# Designing a minibinder against a cyanobacterial DUF2808 protein

The target was a DUF2808 domain-containing protein from Cyanophyceae, possibly just one domain of it.

Target sequence: MKIPFLPLKQTESLSKLALMAILAFDASVSLAGQFPDGSIFFERSPTLVNFSATFQSVRTWGVKYYLTIALPPSLGAPLGKVTIQQQPNIQTIAFLGDQTFAFLGDRNQRGEKLTLKSTTFNPNTQTITVIFDPPVPPGNTVSIGLKPVRNPDYGGVYQFGITAYPPGENSPGLYLGVGRLAIYEAGDRW

Starting binder sequence: DFYYYRDGDEIYVPFYDQDGRQFAIDLEDLEDIPPDRDYYRYDRDGRNPTYYTYDELIDLLRRL

In silico complex, binder last:
């Protein structure tokens, strides 16, 4: 004896539920690099390619620091934000945060200048925050130019933690590692 | 004897203000040079300074 209302309704409900779950899951997957709550994540890590200064002597004004980040084609989300934080040191470096700039490519092969929604420096956390608008698509190389007020007073290796974020306030970041600058004691003026 | 660093299309020129502060300015950033002081550079041998007013320095850098 068949119970067509129960097995058929359960089968159709399970098929609908499974189909709806598959479609909902596929929709979440089709938004590549997105959690079910709408926050965004990188499926692959960006790579910190380079971090360098234009001039490495202590107490020098007009210097710029450049960092370059490679965005693999498989990144799974665009680049929305980068933070650059000086690691603990006896001397902090102050930055002209509003003069931060960015472009596609690297220092030797510069491409299009990027529009930045926000560039800020927080001296309490020693952090520069760069927000891209529009976010930078996968498959690009991005360079960021930083303007310190001046090079530090003392020679040494200065270290900066680099974190990349996809778009969205609650989207998790990926720590890319440490950018290092060697700063040398200036030669005497003779 | 005029010398500078070249890195791709970027040119950096080292010079000093009257207080001995060292600058290394990219030619695209000439507006960052303070206008309220005089400047000097050493010759290639590092011995003899040449002095510039702000305007003289800017004129020199614009010719590069």

All structures and binding effects described here were inferred by computation, and none was observed in an experiment.

## 1. R21→F

The first variant altered R21, which lay against target W61 from the binder's third strand. It ranked lower than its parent (the best design so far, here the starting one) and was dropped. F21 contacted target R59 instead, while binder D17 gained a hydrogen bond to W61. An aromatic ring might seem a natural partner for tryptophan, but this one apparently did not replace arginine's contact with the indole.

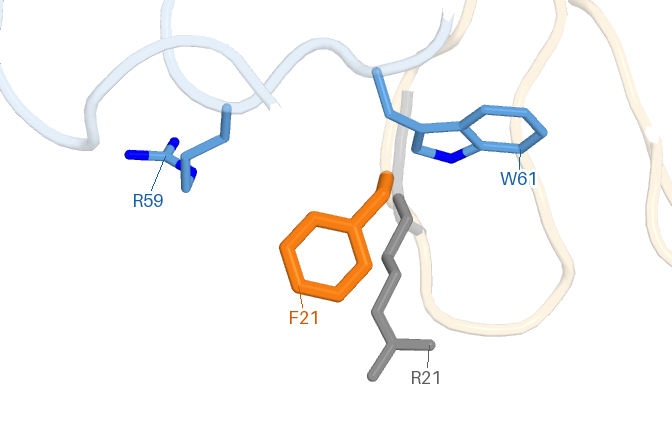
R21→F near target R59 and W61, with the old side chain in gray, the new one in orange and target residues in blue. Throughout, dashed lines are the polar contacts of just the one model drawn; the text goes by what most predictions agree on, which may be fewer bonds.

## 2. Y5→L + D29→L

Binder Y5, in the first strand, rested on target F55, and D29, in a loop, formed salt bridges with target K64 and K147. The calculation strongly disfavored the double change. No reliable binding pose emerged, so the leucines' contacts were unknown. Losing an aromatic contact or a charge partner for the lysines could each have been costly, and the variant could not separate them.

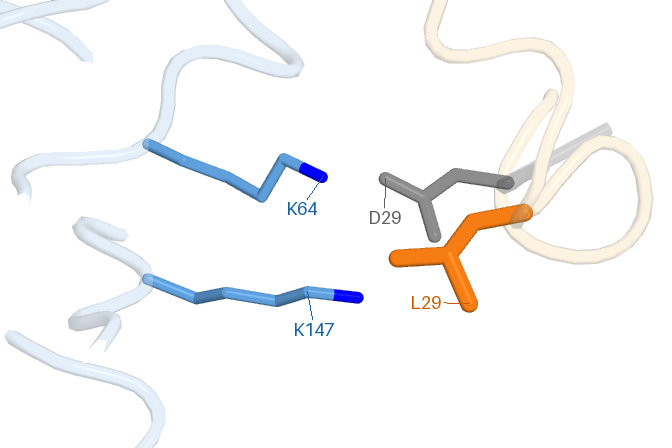
D29→L beside target K64 and K147, with the variant overlaid on the parent's pose.

## 3. Q22→L

Binder Q22, in the third strand, hydrogen-bonded to target W61 backbone to backbone. Leucine was predicted to be harmless but no improvement, so the parent stayed. L22 kept that bond and added contact with target T60. A main-chain bond needs no particular side chain, which probably explained the tolerance.

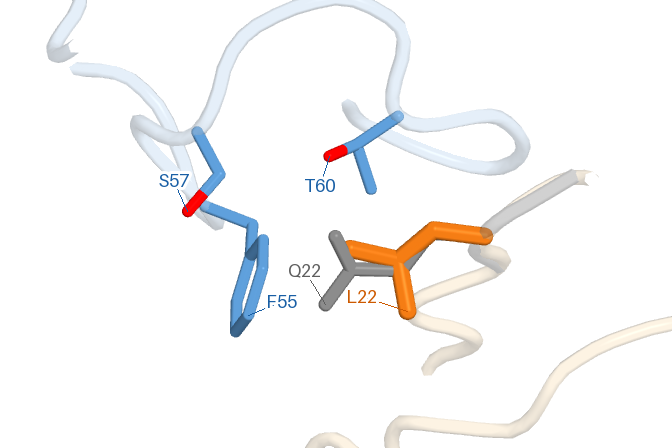
Q22→L with target F55, S57 and T60.

## 4. F23→M

The next residue along the strand, F23, leaned on target W61. With methionine there, the design ranked lower. M23 still reached W61, but binder E28 lost its salt bridge to target K64. A slim, flexible side chain probably supported the indole less well than a rigid ring.

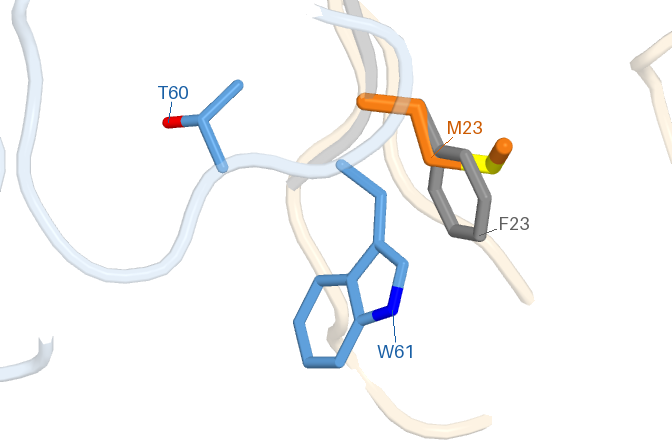
F23→M next to target T60 and W61.

## 5. D32→K

This change reversed the charge of binder D32, a loop residue paired with target K147. It was predicted to be harmful, and the variant could not be placed on the target with confidence. Repulsion between the new lysine and K147 was a plausible cause, though no dependable pose was available to show it.

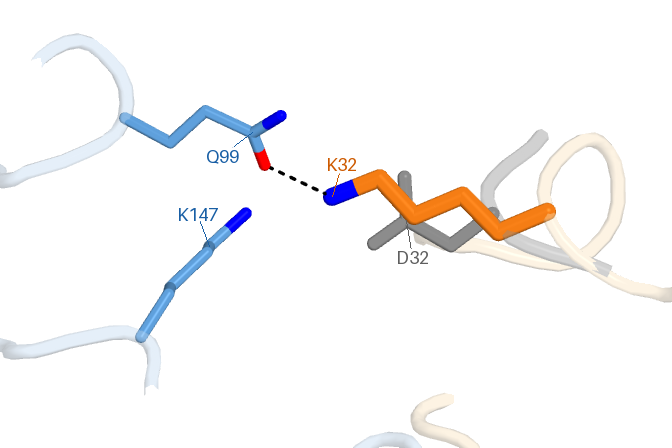
D32→K with target Q99 and K147.

## 6. R47→Q

Binder R47 sat in a loop with no consistent contact with the target. The variant ranked about level with the parent and was not kept. Q47 also stayed clear of the target, suggesting that this charge mattered little to the interface.

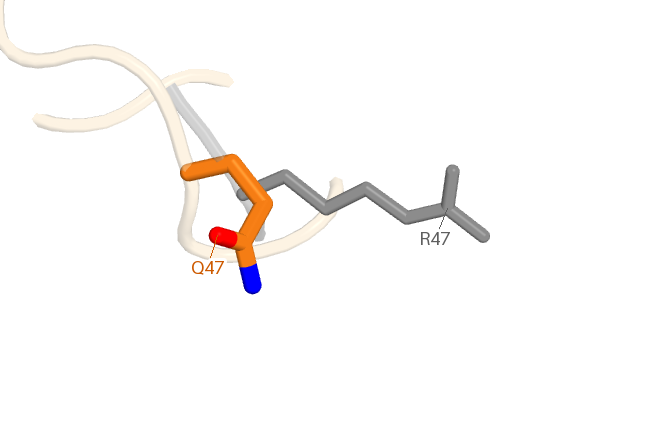
R47→Q, with no target residue near enough to be drawn.

## 7. E10→D + R21→Q

In the binder's second strand, E10 hydrogen-bonded to target Y66 and formed salt bridges with target R107 and R110, while binder R21 lay against target W61. The calculation neither favored nor disfavored the pair, and the parent stood. D10 held on to the arginines but lost Y66, and Q21 both touched W61 and hydrogen-bonded to it. Each replacement seemed to preserve much of the old role, although opposing effects might have canceled.

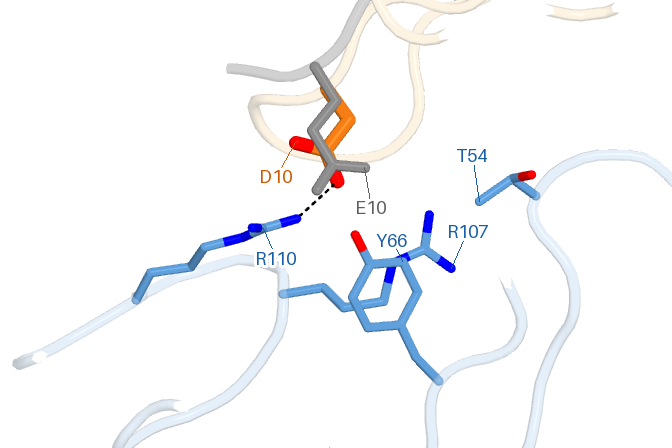
E10→D among target T54, Y66, R107 and R110.

## 8. E28→R

Binder E28, in the loop after the third strand, formed a salt bridge with target K64. Arginine here was disfavored by the calculation. R28 put a positive charge close to target K64 and R110, and binder D29 lost its bridge to target K147. Attraction had likely given way to repulsion, unsettling the neighboring residue too.

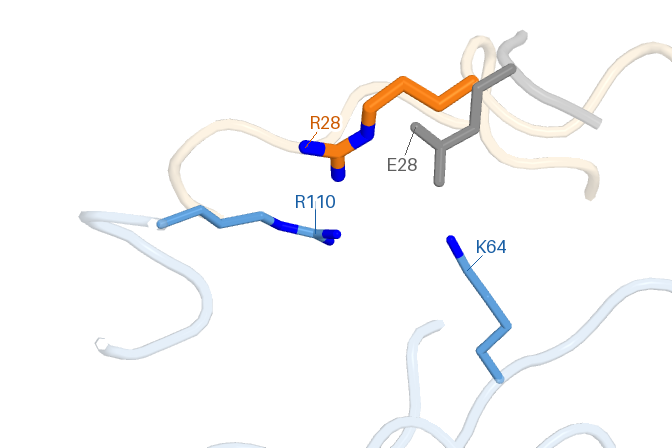
E28→R facing target K64 and R110.

## 9. E10→Y

Binder E10, the partner of target Y66, R107 and R110, was now exchanged for an uncharged aromatic residue. This was predicted to be harmless, with no gain to carry forward. Y10 lay along R107 and hydrogen-bonded to its backbone. Binder D29 lost its bridge to target K147 and took over from binder D26 in nestling against target K64. The new contacts may have offset the lost ones, so a negative charge did not appear essential at position 10.

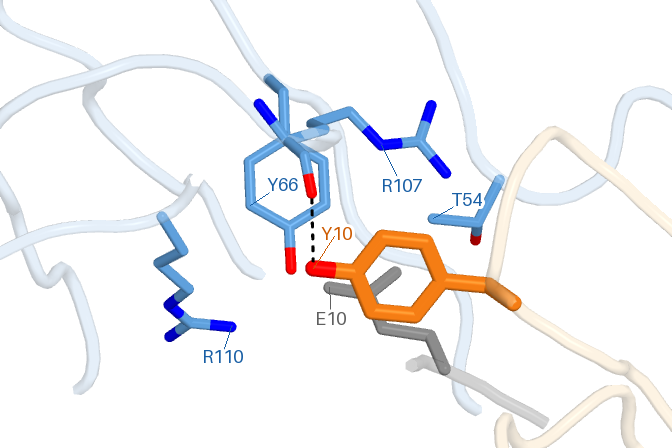
E10→Y with target T54, Y66, R107 and R110.

## 10. F23→W

This variant enlarged the ring of binder F23, which contacted target W61. It ranked higher and became the new parent. W23 covered target G62 as well as W61. Elsewhere, binder Y12 and Q22 gained hydrogen bonds to target R107 and T60, respectively, binder D29 settled against target K64, and binder E10 lost its bond to target Y66.

Glycine has no side chain, so it leaves backbone exposed for a broad ring to cover. The predicted order of tryptophan, then phenylalanine, then methionine suggested that this position rewarded a large, flat surface.

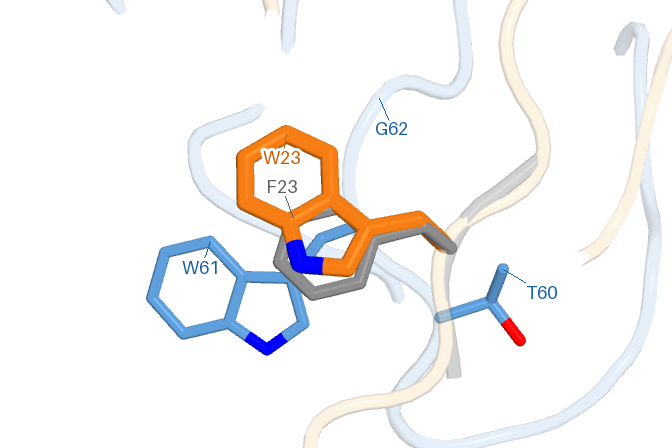
F23→W against target T60, W61 and G62.

## 11. Y5→F

Binder Y5, which rested on target F55, lost its hydroxyl in this variant. The ranking hardly moved, and tyrosine was retained. F5 kept the F55 contact and also reached target W190, while binder Q22 touched target D188. The hydroxyl therefore seemed dispensable. Whether the ring was needed remained open, since leucine had been tried only alongside D29→L.

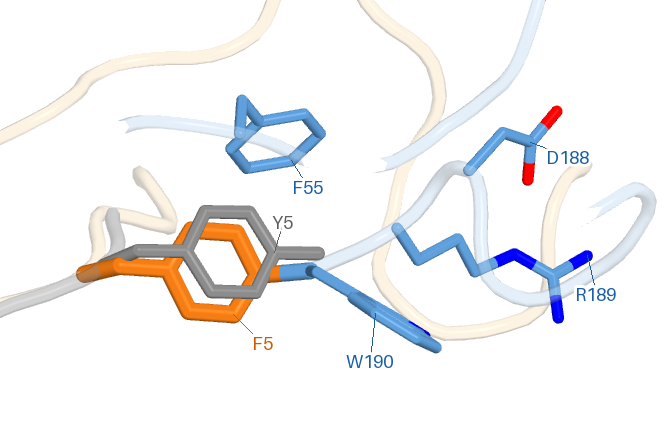
Y5→F with target F55, D188, R189 and W190.

## 12. A24→I

Binder A24, in the third strand, touched target F55 and shared backbone hydrogen bonding with target W61. Isoleucine was predicted to be helpful, and this variant took over as parent. I24 preserved those interactions and extended to target T60. Binder Y12 gained contact with F55 and binder I25 with target G62, while binder Q22 lost its hydrogen bond to T60. The larger nonpolar side chain probably filled space that alanine had left empty, and β-branched residues also tend to suit strands.

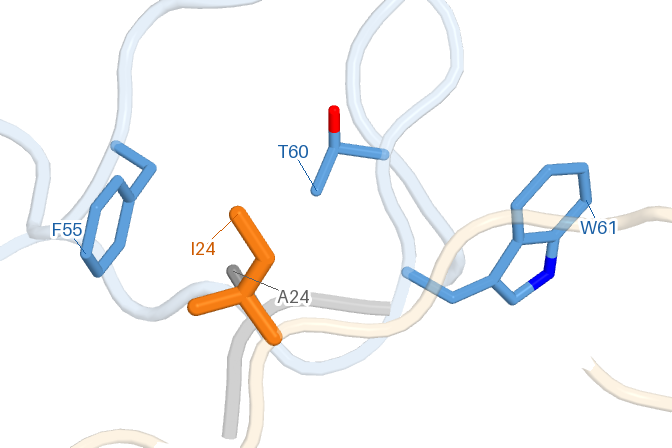
A24→I beside target F55, T60 and W61.

## 13. Y51→R

Binder Y51 belonged to the fifth strand and had no lasting contact with the target. The calculation disfavored its replacement. R51 made no such contact either, so the interface did not explain the result. An effect on the binder's own fold was possible.

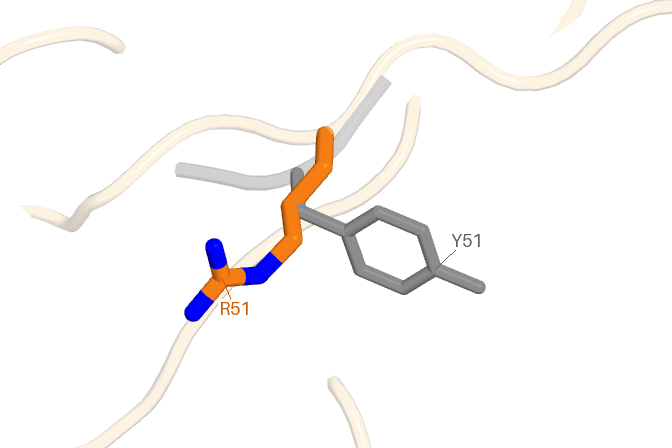
Y51→R, with no target residue close enough to appear.

## 14. Q22→L

This change was tried again, now on the parent carrying W23 and I24, where Q22 still bonded to the backbone of target W61. Once more it was predicted to be harmless and was not adopted. L22 maintained the backbone bond, though binder I25 lost touch with target G62. The repeat supported the inference that position 22 contributed mainly through its main chain.

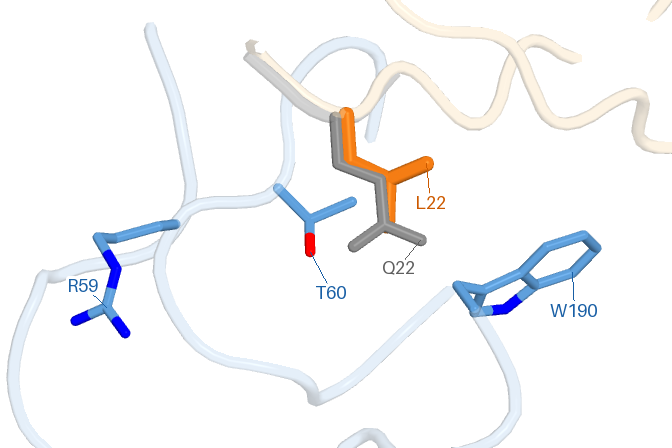
Q22→L with target R59, T60 and W190.

## 15. D9→N + Y12→H

Binder D9 was a loop residue without a regular target partner. Binder Y12, in the second strand, lay against target T54 and F55 and hydrogen-bonded to target R107. Together the changes were favored by the calculation, and both passed into the new parent.

N9 only grazed target N108, and H12 stayed on T54 and F55 without the bond to R107. A smaller ring may have fitted better, or removing a charge may have helped the loop. The contacts offered no clear explanation, and neither change could be credited alone.

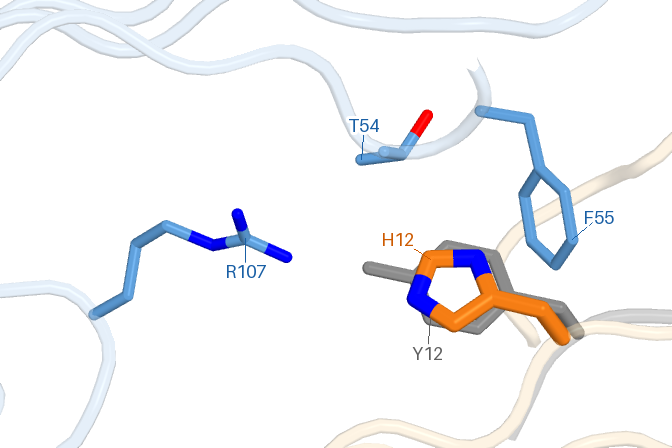
Y12→H near target T54, F55 and R107.

## 16. H12→R + E28→N

In this parent, binder H12 contacted target T54 and F55, and binder E28 formed salt bridges with target K64 and R110. The variant ranked far lower. R12 touched T54 and hydrogen-bonded to its backbone, but it left F55 and brought a positive charge near target R107. N28 had no steady partner. Repulsion, lost ring contact and lost salt bridges could all have contributed, in unknown proportions.

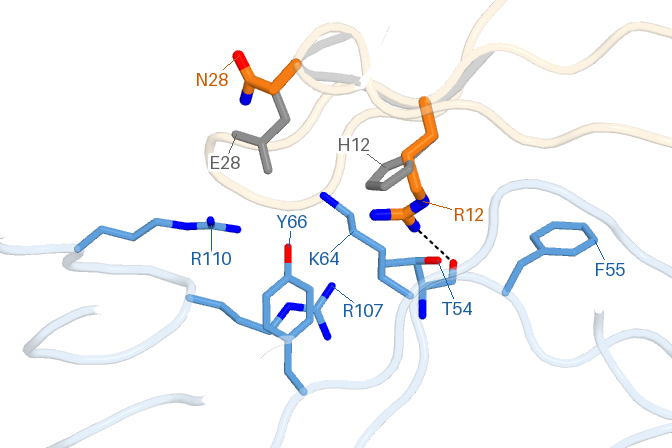
H12→R + E28→N amid target T54, F55, K64, Y66, R107 and R110.

## 17. R21→K + D26→E

Both changes conserved charge in the binder's third strand, where R21 lay against target W61 and D26 pressed against target K64 in a salt bridge. The combination was predicted to be harmful.

K21 and E26 kept those partners, E26 also reached target T54, and binder Q22 regained its hydrogen bond to target T60. However, binder Y5 parted from target F55, and binder D29 from target K147. The longer acid may have shifted the binder, or lysine may have suited W61 less well than the flat end groups of arginine and glutamine.

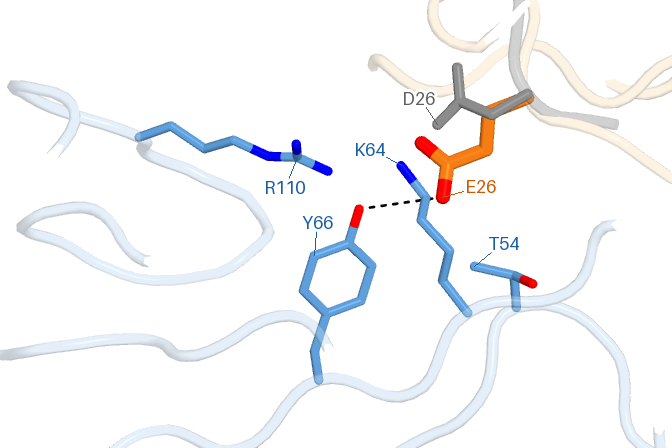
D26→E with target T54, K64, Y66 and R110.

## 18. E28→Y

Here binder E28, paired with target K64 and R110, was the only residue changed. Tyrosine was strongly disfavored by the calculation, and the parent was retained.

Y28 lay against R110 but could form no salt bridge. Binder D29 lost its bridge to target K147, and binder D26 no longer fitted closely against K64. New links from binder N9 to the backbone of target N108 and from binder D32 to K64 evidently did not compensate. Taken with the arginine and asparagine variants, this pointed to a need for negative charge at position 28.

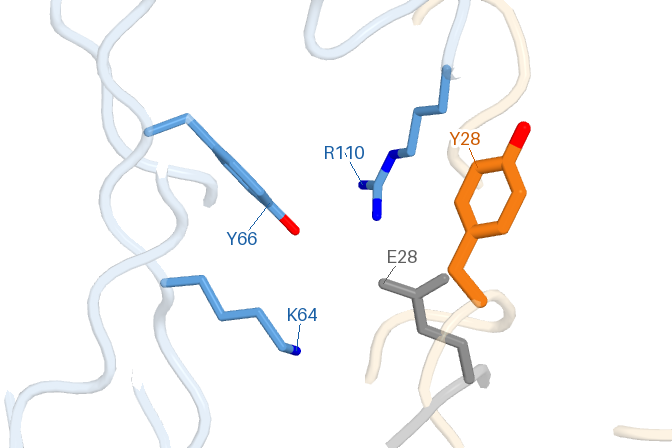
E28→Y near target K64, Y66 and R110.

## The best design

Variant 15 was the best overall, carrying D9→N + Y12→H + F23→W + A24→I. It ranked far higher than the starting design, and its interface was predicted with confidence.

Final binder sequence: DFYYYRDGNEIHVPFYDQDGRQWIIDLEDLEDIPPDRDYYRYDRDGRNPTYYTYDELIDLLRRL

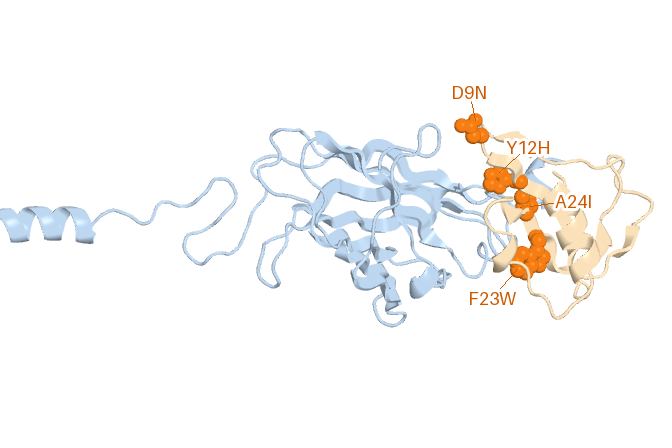
The whole final complex, with the target in pale blue, the binder in pale orange and side chains that differ from the start as orange spheres.

## What the predictions favored

The modelled interface centered on the binder's third strand, where positions 22 and 24 hydrogen-bonded to the backbone of target W61. The predictions favored a broad aromatic side chain at 23, covering target W61 and G62, and isoleucine over alanine at 24, against target F55 and T60. Binder rings at 5 and 12 also met F55, with tyrosine or phenylalanine serving at 5, and histidine at 12 favored in combination with N9. Arginine at 21 and isoleucine at 25 flanked this core, while position 22 accepted glutamine or leucine.

Beside the core, the predictions favored acidic binder residues facing the target's positive charges. D26, E28, D29 and D32 engaged target K64, R110 and K147, with the strongest evidence for E28. Binder D7, never varied, paired with target R107. Binder E10 paired with R107 and R110 but was more forgiving, tolerating tyrosine and, alongside Q21, aspartate.

The calculations argued against positive charge at binder positions 28 and 32, and possibly 12, and against losing the acid at 28. They also disfavored methionine at 23, phenylalanine at 21 and the paired leucines at 5 and 29. Even the conservative pair K21 and E26 ranked lower, as did arginine at 51, away from the interface.